Engineer: The surface our minibinder covers is a largely acidic stretch of helices, loops and strands, with hydrophobic side chains among the charges. It belongs to a START-like domain-containing protein from Flammeovirgaceae.

The target is: MPKYKYRQEFEVNASVKMLYPYFSTAKGLSEWIADEVRSTDQKDHFVFVWNGEERPARMVIKRKENHLKYAFAPTREGEDEEPSYVEFLMDFNEMTQTTFVKVIDYSDMDDEEELNDLWGQFFEELRTLVGA

The starting binder is: GISPAKRLARIYEIVNDARLAIRERAARGADGPALERITRSALEELTRQFDISPEELDRYARKLRGIAREALQ

The two are predicted to dock like this:
Amino acid sequence: MPKYKYRQEFEVNASVKMLYPYFSTAKGLSEWIADEVRSTDQKDHFVFVWNGEERPARMVIKRKENHLKYAFAPTREGEDEEPSYVEFLMDFNEMTQTTFVKVIDYSDMDDEEELNDLWGQFFEELRTLVGA
Amino acid sequence: GISPAKRLARIYEIVNDARLAIRERAARGADGPALERITRSALEELTRQFDISPEELDRYARKLRGIAREALQ
């Protein structure tokens, strides 16, 4: 089954420092991006929960306090060669005094309009959480 | 109460799981009625879990049936 790479950028009127815990911690992620995110005793291992289904993930990138990538455990044979992932890169824009968050969502989801709706709603919730 | 984003995530997961199941079963030789049962099961689950408008439900039905038609060609 082919996978699709979704790329979009969202503007948030908050600093990278304010936003970072919402992308880098299980508690922060649980508040907006999933029904629940659990940490484990391994600092780079997480379990995301959507619609009652657990999705184990590893934080495979954590750089410069602004770049995170989570790779998901395979859900079918052969998927481990090309794992699904979600990736975030935050960049503060001095001209607008806001943070632009680039999202890469590599998954089996092939409907760009549905992904725009979903990520748009996630970011609306994030804006509410950070008061932006 | 469930947030709007989390509601959408749940809906789209159900729809996408149905899409993948339709394509997988068609690749294994399933016929039109078998693929339609997958569509109906997904629509029933959406109706059971959510207060979903008839218009929104019809949109998902058209998407899944279109996927089934393409997979059978």

Analyst: All the structures and binding effects we discuss are computed predictions, with no laboratory measurement behind them.

Engineer: Do the replacements A5L, D17S and E24K make this binder stickier?

Analyst: No, it is predicted to be far less sticky. Binder A5, in helix 1, rests against target Q121, F122 and E125, while D17 and E24 have no steady partners. The mutant has no reliable bound arrangement. Leucine may crowd position 5, though three replacements share the result.

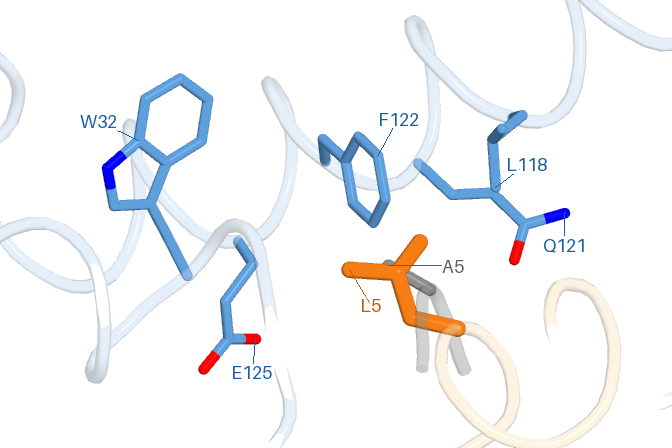
A5L near target Q121, F122 and E125, with the old side chain gray, the new one orange and target residues blue. Throughout, dashed lines are the polar contacts of just the one model drawn; a bond that most other predictions lack is treated as absent in the text.

Engineer: Is Y12A with E13Q and Y60F an upgrade?

Analyst: No, a large predicted downgrade. Binder Y12 lies against target E114, D117 and L118 and hydrogen-bonds to D117. Binder E13 sits near target E53, and Y60, in helix 3, grazes target E114. The mutant cannot be placed with confidence, perhaps because alanine leaves tyrosine's patch uncovered.

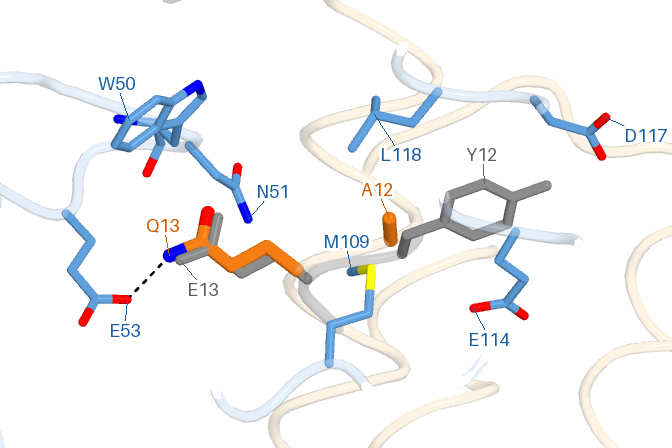
Y12A and E13Q with target E53, E114, D117 and L118.

Engineer: Summarise the binding consequence of A5I.

Analyst: Greatly reduced binding is predicted. Alanine's contacts, including a backbone hydrogen bond to target E125, give way to an uncertain complex. This lone replacement suggests there is little room at position 5.

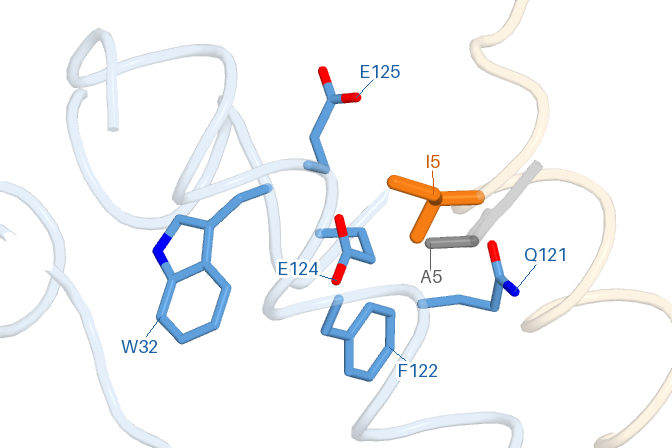
A5I beside target Q121, F122 and E125.

Engineer: Claim: the L8V, E13Q, N16Y mutant binds better than the running best. Agree or disagree?

Analyst: Disagree; it is expected to bind far worse. Along helix 1, L8 meets target D117, L118 and Q121, and N16 meets target M109. No dependable complex emerges, so the responsible replacement is unclear.

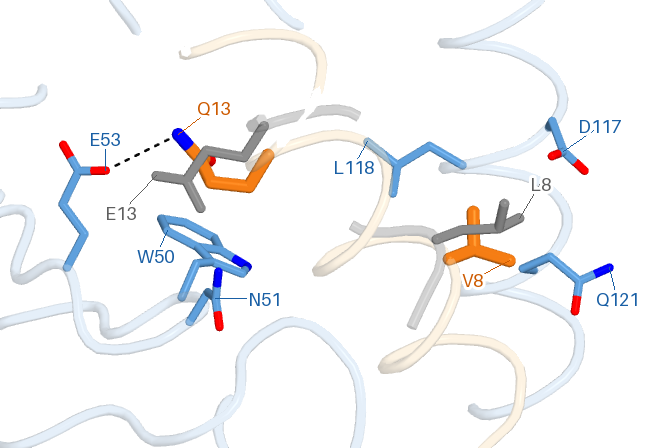
L8V and E13Q with target E53, D117, L118 and Q121.

Engineer: Give a verdict on L8N: tighter, looser or the same?

Analyst: Looser, as modelled. Asparagine hydrogen-bonds to target Q121 but gives up leucine's packing against D117, L118 and Q121. Binder E24 gains contact with target M1. Apparently neither gain repays the lost hydrophobic cover.

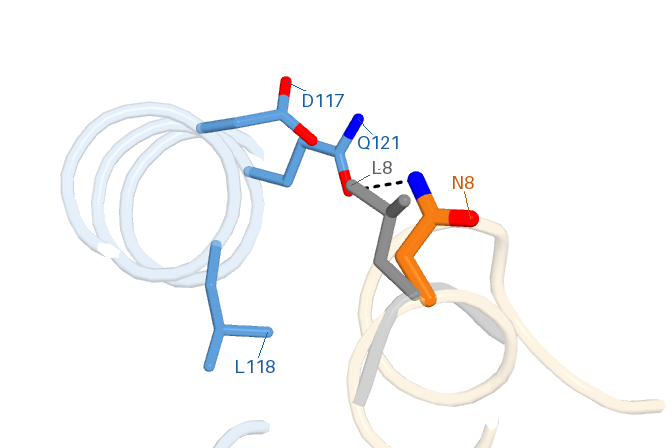
L8N with target D117, L118 and Q121.

Engineer: Does K6Y make the binder stickier?

Analyst: No, much less sticky in the prediction. Binder K6, in helix 1, hydrogen-bonds to the backbone of target S30 and A34 and leans on A34 and D35. With tyrosine there is no convincing fit. A rigid ring probably cannot mimic the reach of lysine's flexible chain and amino group.

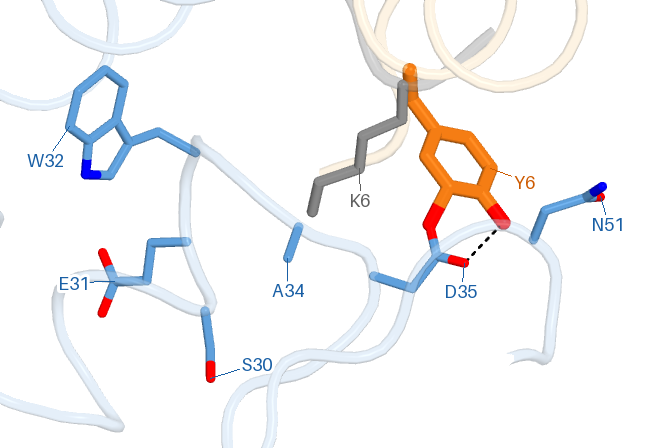
K6Y near target S30, A34 and D35.

Engineer: Is E13V with N16H an upgrade?

Analyst: Yes, a predicted upgrade, and both carry forward in the new running best. Binder E13 holds a negative charge near target E53, whereas valine nestles against target W50, N51 and E53. Histidine keeps position 16's contact with target M109 and adds D108. Elsewhere, binder A9 and R10 gain packing against target F122 and D35, while contacts with target E125 diminish. Relieved repulsion and added packing plausibly help, but neither replacement is isolated.

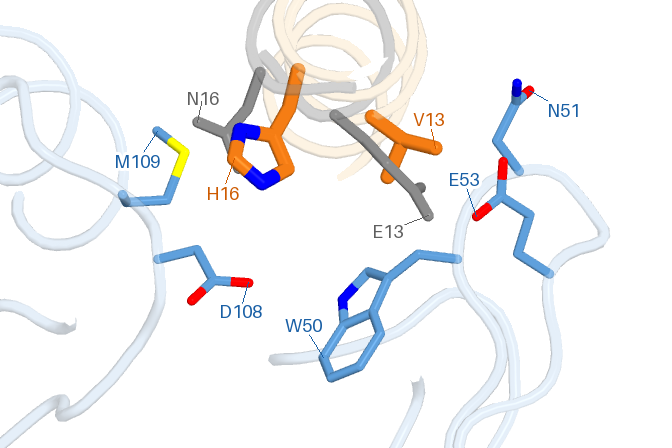
E13V and N16H with target W50, N51, E53, D108 and M109.

Engineer: Summarise what A5M, D17Y and R19E do together.

Analyst: Computed binding is sharply reduced, and the binder's placement becomes uncertain. Tyrosine removes a negative charge near target E53, but methionine enlarges position 5. Binder R19 forms salt bridges with target D110 and E114, which glutamate would probably repel.

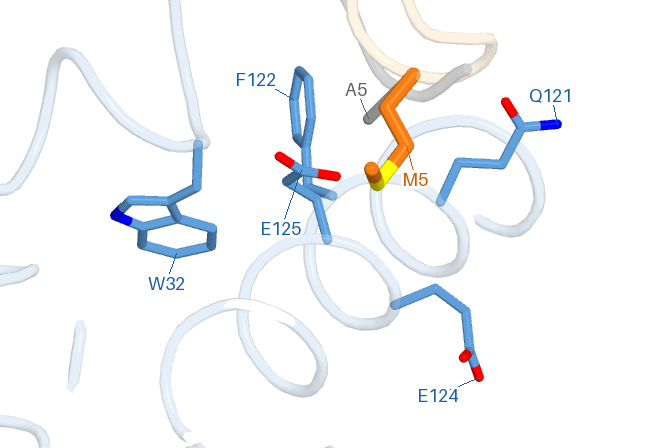
A5M beside target Q121, F122 and E125.

Engineer: Claim: K6T with Y12M beats the running best. Agree or disagree?

Analyst: Disagree; it is modelled to bind worse. Threonine only brushes target D35, losing lysine's bonds to the target backbone. Methionine keeps tyrosine's contacts with target E114 and L118 and adds M109. That makes K6T the likelier cause.

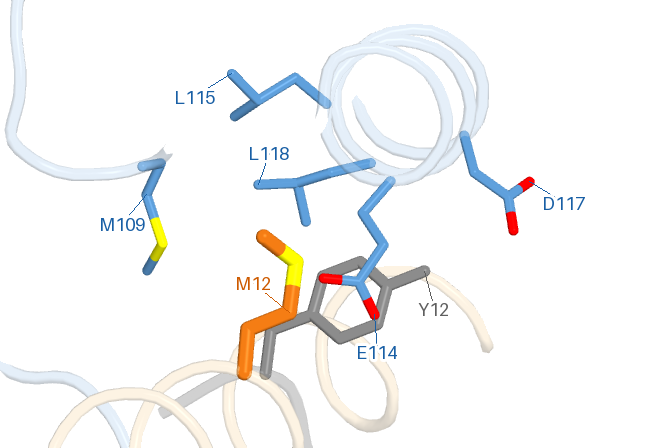
Y12M with target M109, E114 and L118.

Engineer: What is the verdict on S3R, D17H and R23D?

Analyst: Looser, by prediction. Loop residue 3 goes from skimming target E125 to forming a salt bridge with it, and H17 hydrogen-bonds to target E53. However, binder position 23, in helix 1, loses its salt bridge to target D110, and binder K6 and V13 lose some packing. The losses seem to outweigh the gains.

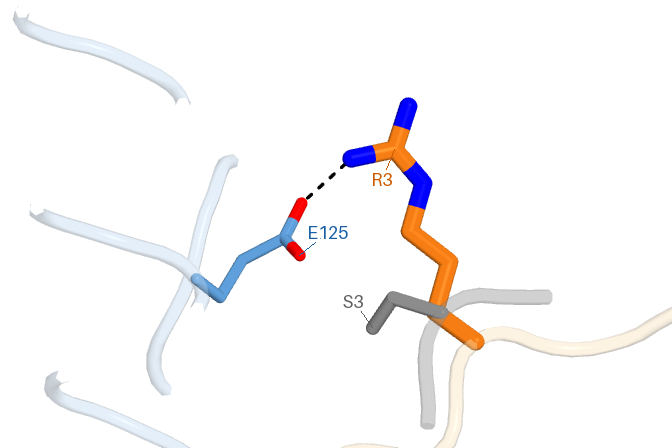
S3R with target E125.

Engineer: Does A5V make the binder stickier?

Analyst: No, it is computed to be far less sticky. Alanine fits against target Q121 and F122, while valine yields no trustworthy complex. Even this modest enlargement seems too much, and valine is also less suited to a helix.

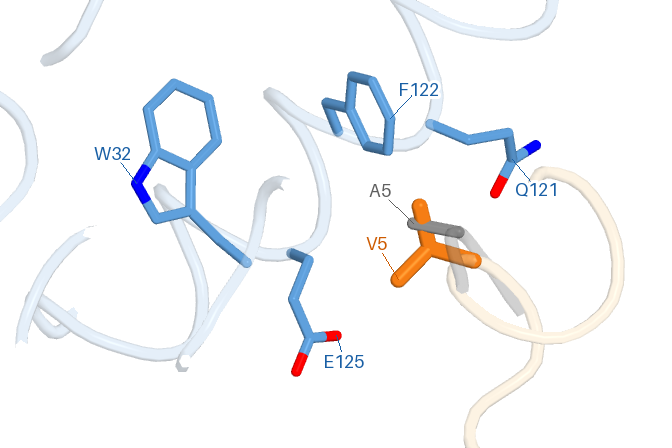
A5V beside target W32, Q121 and F122.

Engineer: Is S3Y with A5I an upgrade?

Analyst: No, a steep predicted downgrade, with no settled binding position. Binder S3 hardly reaches target E125, and isoleucine alone is very costly in the starting design, so A5I could account for this.

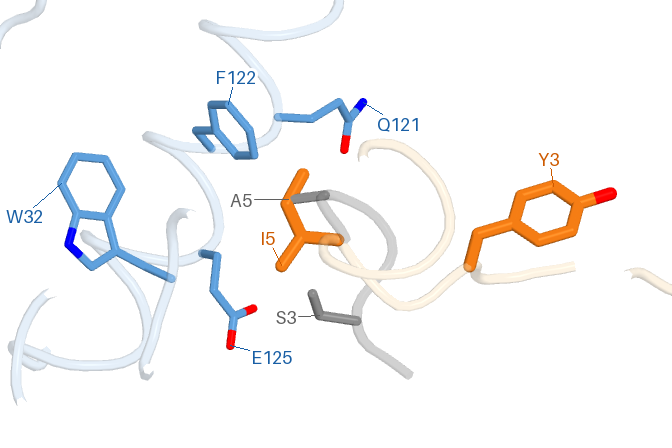
S3Y and A5I near target Q121, F122 and E125.

Engineer: Summarise the binding consequence of Y12L.

Analyst: Enhanced binding is predicted, so L12 joins the running best. Leucine touches target E114 and L118 just as tyrosine does, and binder A5 gains a backbone hydrogen bond to target Q121. That bond also appears in the K6T, Y12M mutant, so the contacts don't fully explain the gain. The smaller hydrophobic side chain may simply fit better.

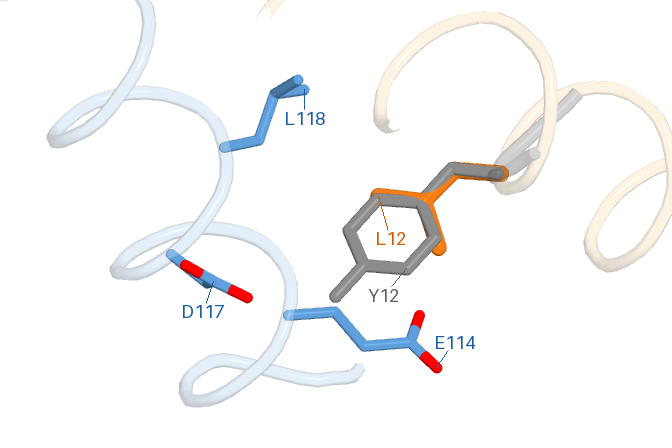
Y12L with target E114, D117 and L118.

Engineer: Claim: the D17K, R59H, G66R mutant binds better than the running best. Agree or disagree?

Analyst: Agree, it is expected to bind better, and all three carry forward. Position 17 trades a like-charge encounter with target E53 for packing and a salt bridge. Positions 59 and 66, in helix 3, have no steady target partner before or after. Binder Q49 also gains a hydrogen bond to target N51, and binder K63 a salt bridge to target E113. The charge reversal is the likeliest explanation, though no mutant isolates it.

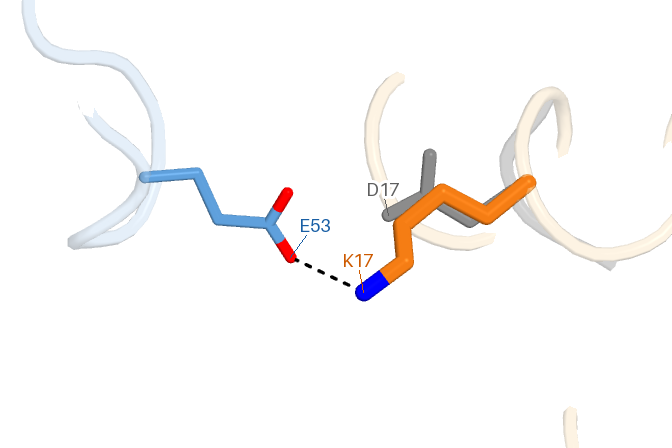
D17K with target E53.

Engineer: Give a verdict on P4R, R19K and Y60L.

Analyst: About the same in the prediction, so the running best stands. R4 contacts target Q121 more fully than proline does, K19 keeps the salt bridge to target E114 and adds D111, and L60 loses a glancing contact with E114. The added contacts bring no evident benefit.

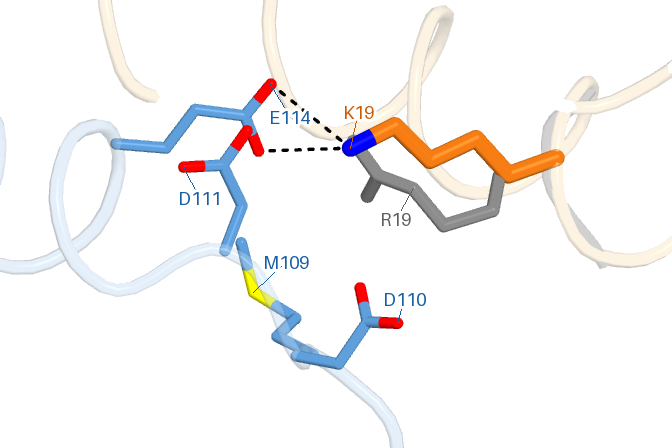
R19K near target D110, D111 and E114.

Engineer: Does R10T make the binder stickier?

Analyst: No, far less sticky as modelled. Binder R10, in helix 1, lies along target D35 and N51 and forms a salt bridge with D35. Threonine retains only N51, probably because it is short and uncharged. Binder V13 also loses target N51, and binder K63 loses its bridge to target E113 and its packing against E114.

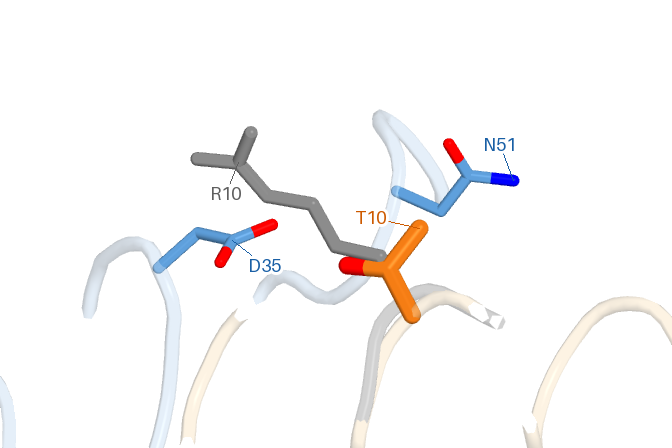
R10T with target D35 and N51.

Engineer: Is A5Y with L8Y and H59N an upgrade?

Analyst: No, a large computed downgrade. Y5 touches target Q121, E124 and E125 but loses alanine's contact with F122. Y8 keeps leucine's partners, N59 has no steady partner, and binder K63 again loses its bridge to target E113. The rings may nudge the binder out of its close fit.

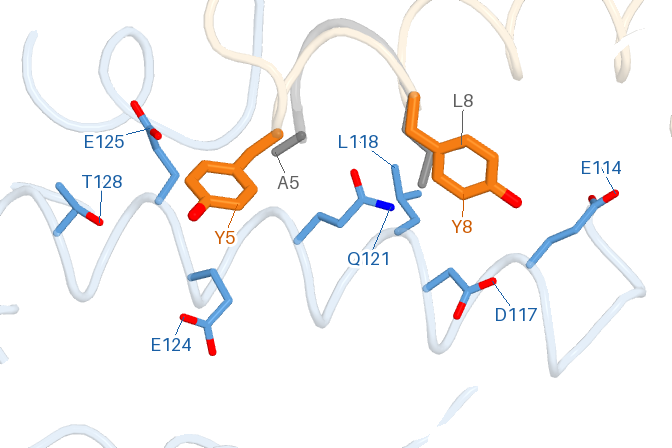
A5Y and L8Y with target D117, L118, Q121, E124 and E125.

Engineer: Which design is best overall?

Analyst: The one carrying Y12L, E13V, N16H, D17K, R59H and G66R. It is predicted to bind far better than the start, with a confidently modelled interface.

Its sequence is: GISPAKRLARILVIVHKARLAIRERAARGADGPALERITRSALEELTRQFDISPEELDHYARKLRRIAREALQ

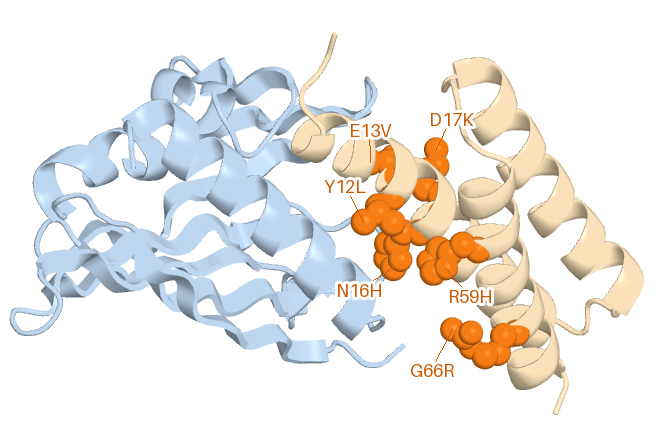
The final complex, with the target pale blue, the binder pale orange and side chains that differ from the start as orange spheres.

Engineer: What does this target want from a binder?

Analyst: The predictions favor an interface carried by helix 1, with a compact hydrophobic centre: binder A5 and A9 against target F122, L8 and L12 against target L118, and V13 against target W50. Binder H16 extends the packing to target D108 and M109.

Around that centre, they favor long, positive side chains. Binder K6 bonds to the target backbone, while R10, K17, R19 and R23 pair with target D35, E53, E114 and D110 respectively. From helix 3, K63 meets target D111, E113 and E114.

They argue most directly against enlarging A5, putting asparagine at 8, tyrosine at 6 or threonine at 10. Combined mutants also suggest keeping acidic side chains away from positions 13, 17, 19 and 23, where the target is already negative.